Researcher: The surface this binder covers combines strands and a helix, with a hydrophobic patch bordered by acidic side chains. The target is a HicB family antitoxin from a bacterial type II toxin-antitoxin system, and the binder is a nanobody, numbered sequentially along its chain.

Target: MPKNAGYKMQLFTCLVKKDEDQFASLCVELDVASCGRTKDEALEGLRNAIEAYIRYMIDEGREKDIYRPVPMQELKDFLFPEDDKHEQTLDAIPLEFQYA

Starting nanobody: QVQLVESGGGLVQAGGSLRLSCAASGRTDSINAMGWFRQAPGKEREIVGAILLDKGQTYYADSVRGRVTISRDYAQNTVYLQMNSLKPEDTAVYYCAAGKPRFIFRATRADNYDYWGQGTQVTVSS

The predicted pose of the binder on its target:
Amino acid sequence: MPKNAGYKMQLFTCLVKKDEDQFASLCVELDVASCGRTKDEALEGLRNAIEAYIRYMIDEGREKDIYRPVPMQELKDFLFPEDDKHEQTLDAIPLEFQYA
Amino acid sequence: QVQLVESGGGLVQAGGSLRLSCAASGRTDSINAMGWFRQAPGKEREIVGAILLDKGQTYYADSVRGRVTISRDYAQNTVYLQMNSLKPEDTAVYYCAAGKPRFIFRATRADNYDYWGQGTQVTVSS
Repeated sequence: MPKNAGYKMQLFTCLVKKDEDQFASLCVELDVASCGRTKDEALEGLRNAIEAYIRYMIDEGREKDIYRPVPMQELKDFLFPEDDKHEQTLDAIPLEFQYA
Repeated sequence: QVQLVESGGGLVQAGGSLRLSCAASGRTDSINAMGWFRQAPGKEREIVGAILLDKGQTYYADSVRGRVTISRDYAQNTVYLQMNSLKPEDTAVYYCAAGKPRFIFRATRADNYDYWGQGTQVTVSS
């Protein structure tokens, strides 16, 4: 039996940007965030947070409610915080997950 | 306008456990992040962990990861810090804080918190 035939492969949109002395990461489709001292650490933290969120929702029997997009106002606050006076770098990175 | 009351601190032997409580009262409608910070003598105040009340997402500092858990009582705007496997290095005054952040990465910084409790002493003996 092929192992990869079991469940969904999901592609999530993950934004990473510099945030003061760290990097902040955000999964747009799930409204889950993380951070780290480097981009790689911020992405690893985000991957772990997504896995924890998905596992929690499945364990609660709420698999059909896993999709939880970032509200538009919160997305604007992530992208354009009021105290941002300098240009920022923003990376948008797809993350693939296989769950359920 | 928000009052934070910590409880549950004390003296415990290394390897022991404590549960700290933080009850928020007053005008809590703008509060979304609650955090636990600590300060040992001669050290800077540092994050221990935080929770977003709207999302339930938690953060734990590396120094305590795997040994602490934040949970909450939705009905009473109360959060708890369960600390296990305590070490002498965990000795500090522990502060509860409350603020507006809606992203976990902002809830890790003390300057994003508007309200602070008086602190509770945790002492871990060898």

Modeller: Every structure and outcome here is a computed prediction, untested by experiment. Each mutant is compared with the baseline, the best design up to that point.

Researcher: In the binder, CDR2's Lys55 forms salt bridges with the target's Asp31 and Glu74, while CDR3's Thr108 grazes its Gln22. How does p.Lys55Asp/p.Thr108Met compare?

Modeller: It is predicted to bind far more weakly, with no reliable placement on the target. Aspartate facing acids probably brings repulsion, though the methionine could contribute.

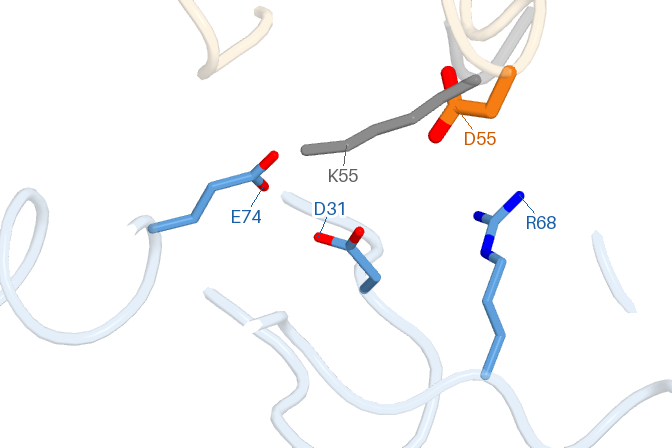
Mutation p.Lys55Asp, overlaid on the earlier pose near Asp31, Arg68 and Glu74, with the old side chain gray, the new orange and target residues blue. Each close-up shows one of several predicted models, with close polar atoms joined by dashes; the text counts only contacts that most of the models share.

Researcher: In CDR3, Phe103 touches the target's Leu26, Glu74 and Phe78. Phe105 lies against target Asp19, Ala24, Ala33, Cys35 and Phe78, with a backbone hydrogen bond to Gln22. Will binding be looser after p.Phe103Tyr/p.Phe105Val?

Modeller: Yes, much looser in the prediction, and the complex is uncertain. Valine may be too small for that patch, but the mutations aren't separated here.

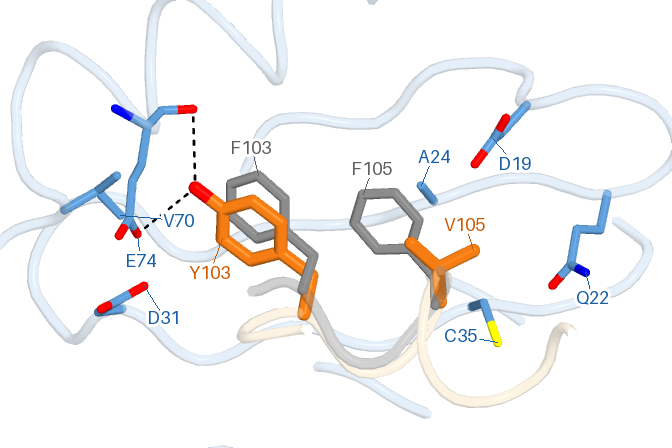
Mutations p.Phe103Tyr/p.Phe105Val near target Ala24, Asp31, Cys35 and Glu74.

Researcher: Does p.Phe105Leu alone, replacing the ring over the target's Ala24 and Ala33, improve binding?

Modeller: No, predicted binding is far worse, and no dependable pose emerges. Hydrophobicity alone seems insufficient; leucine lacks the flat face that can cover small side chains.

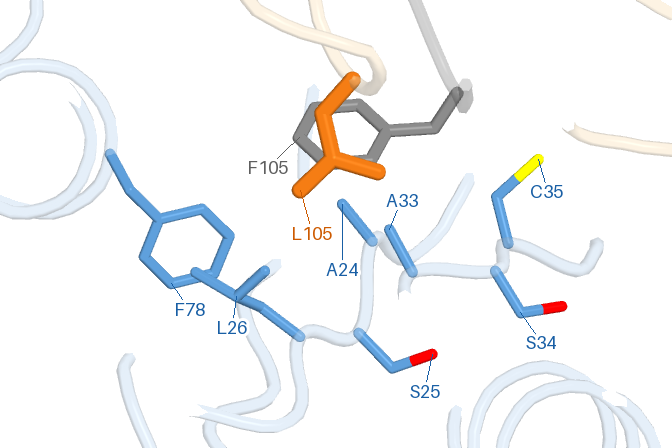
Mutation p.Phe105Leu near target Ala24, Ala33, Cys35 and Phe78.

Researcher: Say we put p.Phe105Trp on that same patch. Gain, loss or no real change?

Modeller: A large predicted loss, again without a trustworthy pose. Tryptophan is aromatic but bulkier, which suggests that size and shape both matter.

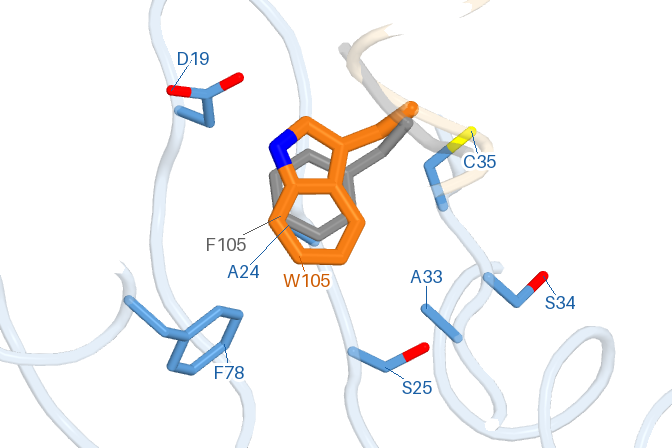
Mutation p.Phe105Trp near target Ala24, Ala33, Cys35 and Phe78.

Researcher: CDR1's Asp29 has no lasting target contact, and Phe103 sits against the target's Leu26, Glu74 and Phe78. Could p.Asp29Ser/p.Phe103Tyr weaken the interaction?

Modeller: Unlikely; it is predicted to strengthen it, and this becomes the baseline. Tyr103 touches the target's Leu26, Asp31, Ala33 and Glu74 and hydrogen-bonds to Asp31, while binder Arg106 gains a salt bridge to Glu74. Ser29 makes no contact. The hydroxyl plausibly suits the patch's acidic edge, although shedding a negative charge may also help. The earlier failure with Tyr103 now points toward Val105.

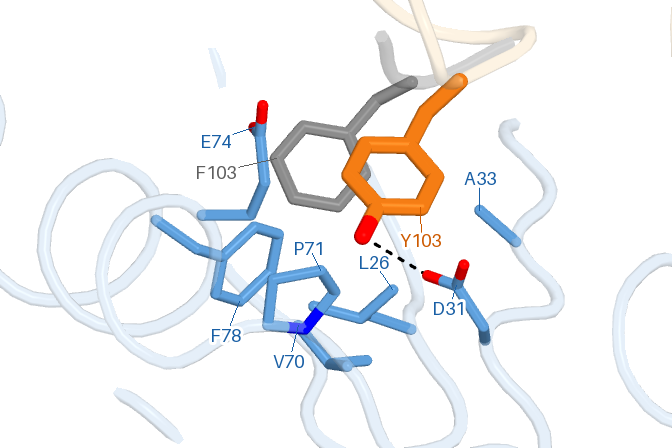
Mutation p.Phe103Tyr near target Leu26, Asp31, Ala33 and Glu74.

Researcher: Does p.Arg106Asn, at the CDR3 arginine paired with the target's Glu74, make the binder less effective?

Modeller: No, it is predicted to be about equally effective, so the baseline stays. Asn106 loses touch with the target, but binder Arg102 takes up a salt bridge with Glu74, which may compensate.

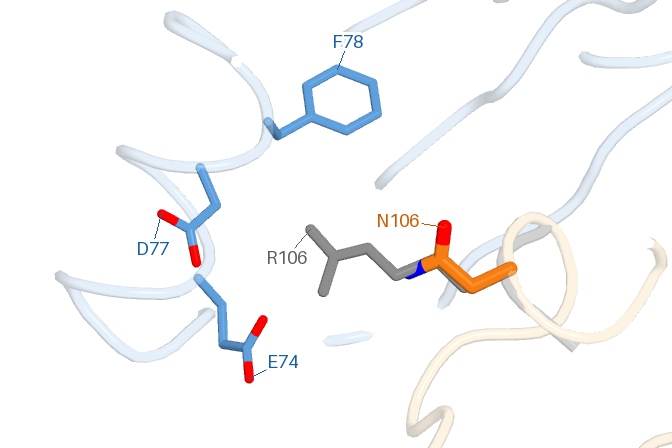
Mutation p.Arg106Asn near target Glu74, Asp77 and Phe78.

Researcher: Neither Leu52 nor Asp54 in CDR2 consistently touches the target. How does p.Leu52Thr/p.Asp54Glu compare with the baseline?

Modeller: It is predicted to bind more weakly. Neither new residue reaches the target, and binder Arg102 stops resting against the target's Pro71 and Glu74. The contacts don't explain how that arises.

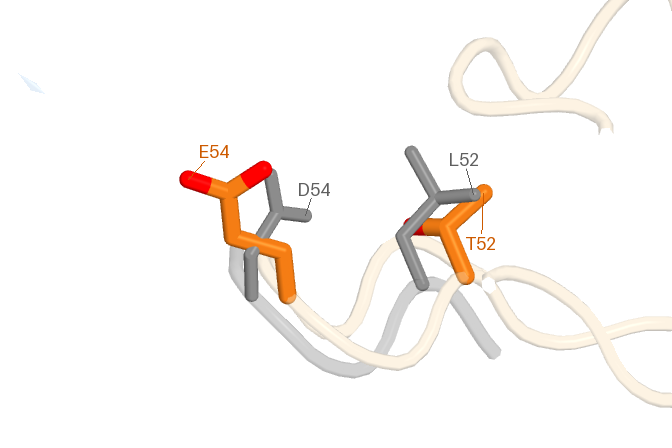
Mutations p.Leu52Thr/p.Asp54Glu, with no target residue close enough to draw.

Researcher: Tyr103 hydrogen-bonds to the target's Asp31, and Phe105 covers its Ala24, Ala33, Cys35 and Phe78. Will the target be held less tightly after p.Tyr103Phe/p.Phe105Tyr?

Modeller: Yes, less tightly, as modelled. Both rings keep their neighbors, but the hydrogen bond to Asp31 disappears. That loss could be responsible, as could a hydroxyl on the hydrophobic patch.

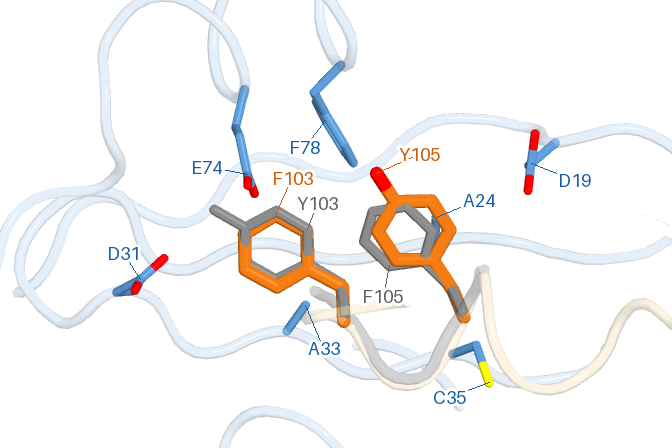
Mutations p.Tyr103Phe/p.Phe105Tyr near target Ala24, Asp31, Cys35 and Phe78.

Researcher: Take Tyr103, bonded to the target's Asp31, and Arg106, paired with its Glu74. Does p.Tyr103Met/p.Arg106Leu improve binding?

Modeller: No, computed binding is far worse. Met103 retains only the target's Leu26 and Glu74, Leu106 makes no stable contact, and binder Phe105 loses its backbone bond to target Gln22. Since asparagine is tolerated at 106, I suspect the missing ring and hydroxyl at 103, without clearing leucine.

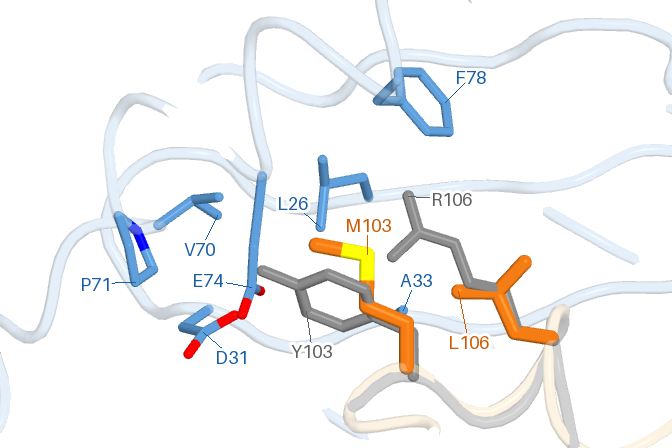
Mutations p.Tyr103Met/p.Arg106Leu near target Leu26, Asp31 and Glu74.

Researcher: CDR3's Ile104 rests against the target's Ser34, beside Phe105 on the hydrophobic patch. With p.Ile104Phe/p.Phe105Tyr, is there a gain, a loss or no real change?

Modeller: A large predicted loss, with no convincing placement. Tyr105 still docks in the earlier mutant, so a bulky Phe104 may crowd the target's strand, though the backgrounds also differ at 103.

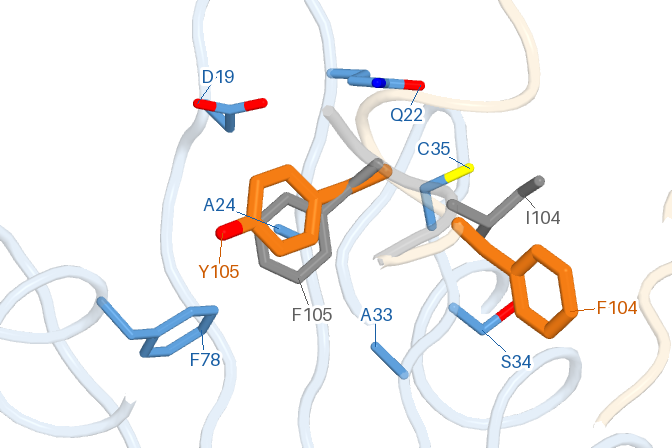
Mutations p.Ile104Phe/p.Phe105Tyr near target Ala33, Ser34 and Cys35.

Researcher: CDR2's Tyr59 touches the target's Cys35, as does Phe105 within its patch. Could p.Tyr59Trp/p.Phe105Gln weaken the interaction?

Modeller: Yes, the prediction is much weaker binding. Trp59 only brushes Cys35. Gln105 keeps the target's Ala24 and Cys35 but loses Ala33, Phe78 and the backbone bond to Gln22. A polar amide probably covers this patch poorly, though tryptophan may share the blame.

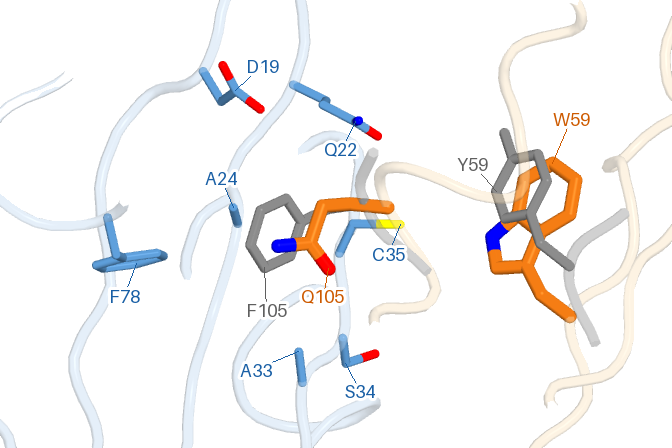
Mutations p.Tyr59Trp/p.Phe105Gln near target Ala24, Cys35 and Phe78.

Researcher: CDR3's Asp111 has no persistent partner on the target. Does p.Asp111Arg make the binder less effective?

Modeller: No, it is predicted to be more effective, and it becomes the baseline. Arg111 forms a salt bridge with the target's Glu20, and binder Arg109 adds one with Asp21 and leans against Gln22. Swapping negative for positive charge likely suits this acidic loop, even though binder Asp62 now sits near the target's like-charged Glu41.

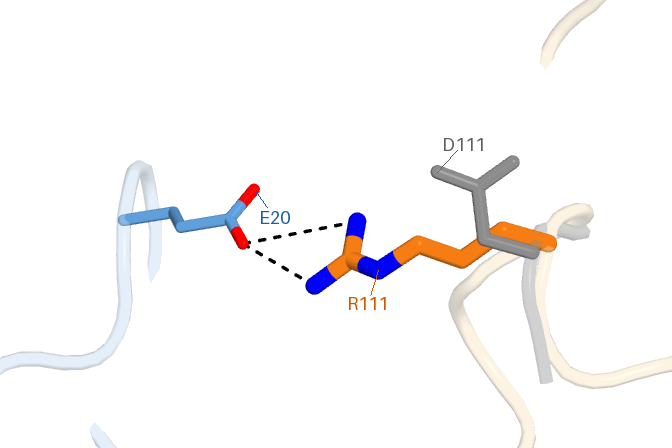
Mutation p.Asp111Arg beside target Glu20.

Researcher: CDR3's Arg109 now pairs with the target's Asp19, Glu20 and Asp21, and Phe105 still covers the hydrophobic patch. How does p.Phe105Trp/p.Arg109Phe compare?

Modeller: It is predicted to bind far more weakly. Trp105 meets the target's Lys17, Ala24, Glu74 and Phe78, leaving Ala33 and Cys35. Phe109 touches target Asp19, Gln22 and Ala24 but cannot form salt bridges. Tryptophan already fares badly alone, and losing the charge probably adds to that.

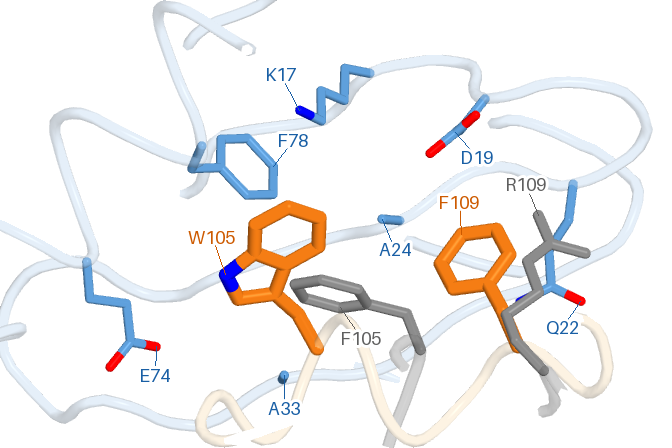
Mutations p.Phe105Trp/p.Arg109Phe near target Lys17, Asp19, Ala24 and Phe78.

Researcher: Ile104 contacts the target's Ser34, and Arg109 engages its acidic loop. Will binding be looser after p.Ile104Leu/p.Arg109Ala?

Modeller: Yes, far looser in the model. Neither replacement keeps a regular contact. The lost salt bridges are the likelier cause, but leucine's different branching may matter too.

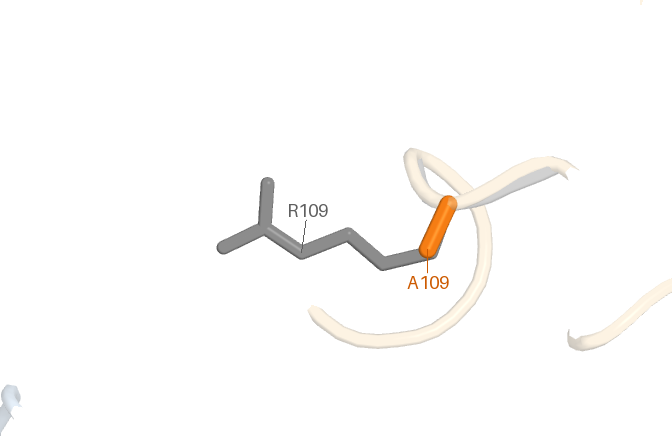
Mutation p.Arg109Ala, with the old binder overlaid on the new pose and no target residue close enough to draw.

Researcher: CDR2's Gln57 hydrogen-bonds to the backbone of the target's Ala33, and Arg111 pairs with its Glu20. Does p.Gln57Ile/p.Arg111Lys improve binding?

Modeller: No, predicted binding falls sharply. Ile57 loses contact, and Lys111 leaves Glu20, merely skimming target Asp83. Isoleucine's side chain cannot hydrogen-bond, and lysine may not reproduce arginine's reach; either could be responsible.

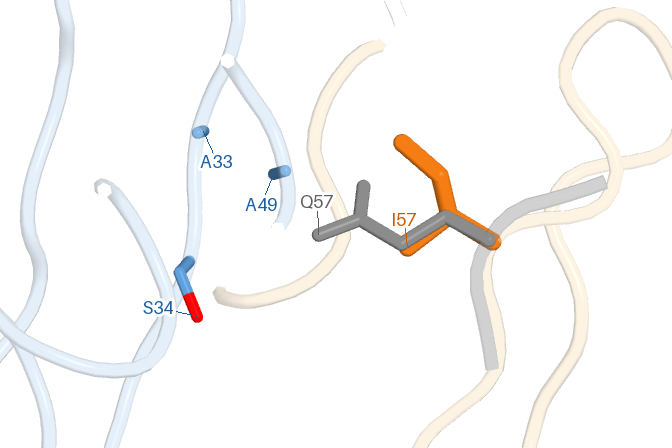
Mutation p.Gln57Ile near target Ala33, Ser34 and Ala49.

Researcher: Say we apply p.Tyr103Trp/p.Arg111Glu to the partners of the target's Asp31 and Glu20. Gain, loss or no real change?

Modeller: A large predicted loss. Trp103 still hydrogen-bonds to Asp31 and reaches target Phe78, but Glu111 has no partner. Binder Tyr59 and Asp62 also lose the target's Cys35 and Arg37, respectively. An acid facing the acidic loop is a plausible cause, so tryptophan's own effect stays unclear.

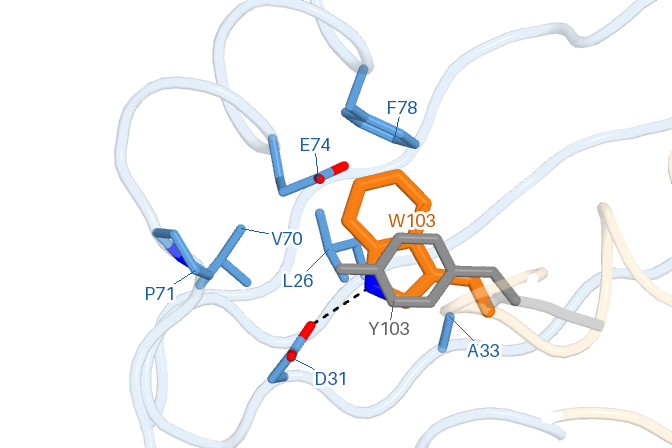
Mutation p.Tyr103Trp near target Leu26, Asp31, Glu74 and Phe78.

Researcher: Gln57 bonds to the target's Ala33 backbone, while CDR3's Arg102 pairs with its Asp31 and lies along Pro71 and Glu74. Could p.Gln57Met/p.Arg102Pro weaken the interaction?

Modeller: Yes, it is expected to weaken it greatly. Met57 only grazes the target's Ala33 and Ala49, and Pro102 keeps just Glu74. Losing the hydrogen bond and salt bridge probably hurts, and proline may distort the loop.

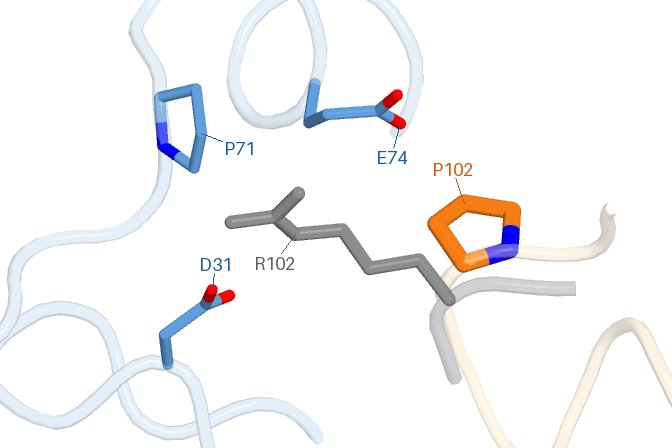
Mutation p.Arg102Pro near target Asp31, Pro71 and Glu74.

Researcher: Does p.Arg102Val alone, replacing that arginine beside the target's Asp31, Pro71 and Glu74, make the binder less effective?

Modeller: Yes, it is predicted to be less effective. Val102 maintains none of those contacts, suggesting that arginine's length and charge both serve here.

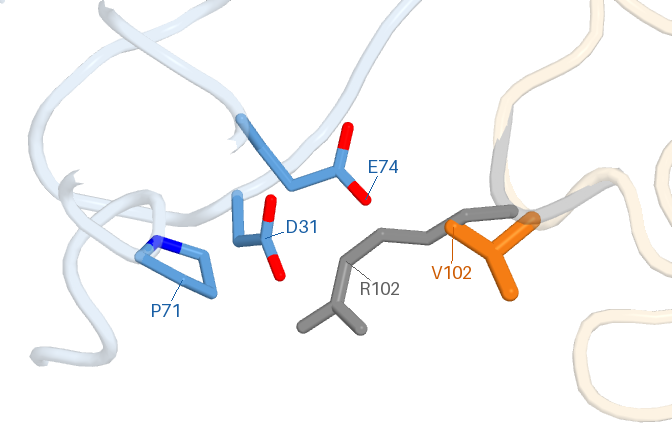
Mutation p.Arg102Val near target Asp31, Pro71 and Glu74.

Researcher: Which design comes out best overall?

Modeller: The one carrying p.Asp29Ser/p.Phe103Tyr/p.Asp111Arg. It is predicted to bind far better than the starting nanobody, with a confidently modelled interface.

Final nanobody: QVQLVESGGGLVQAGGSLRLSCAASGRTSSINAMGWFRQAPGKEREIVGAILLDKGQTYYADSVRGRVTISRDYAQNTVYLQMNSLKPEDTAVYYCAAGKPRYIFRATRARNYDYWGQGTQVTVSS

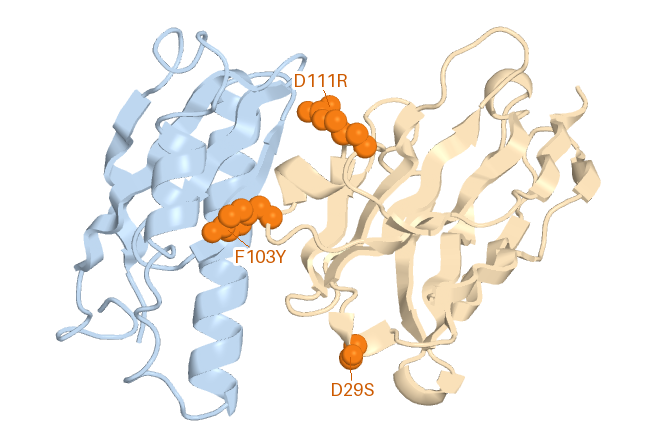
The final complex, with the target pale blue, the binder pale orange and side chains that differ from the start as orange spheres.

Researcher: What does this target want from a binder?

Modeller: The predictions favor a CDR3 with closely fitting aromatics flanked by arginines. Binder position 105 wants phenylalanine over the target's Ala24, Ala33, Cys35 and Phe78; every mutant with another residue there fares worse. At 103, tyrosine appears to combine hydrophobic contact with a hydrogen bond to target Asp31.

Arginine is favored at binder position 102, by the target's Asp31 and Glu74, and at 109 and 111, facing the acids from Asp19 to Asp21. Binder Arg106 seems more replaceable. Gln57, bonded to the target's backbone, and Ile104 look worth keeping, though both are changed only in pairs.

The predictions argue against resizing the ring at 105, stripping those polar contacts, or pointing acidic side chains at the target's acidic rim.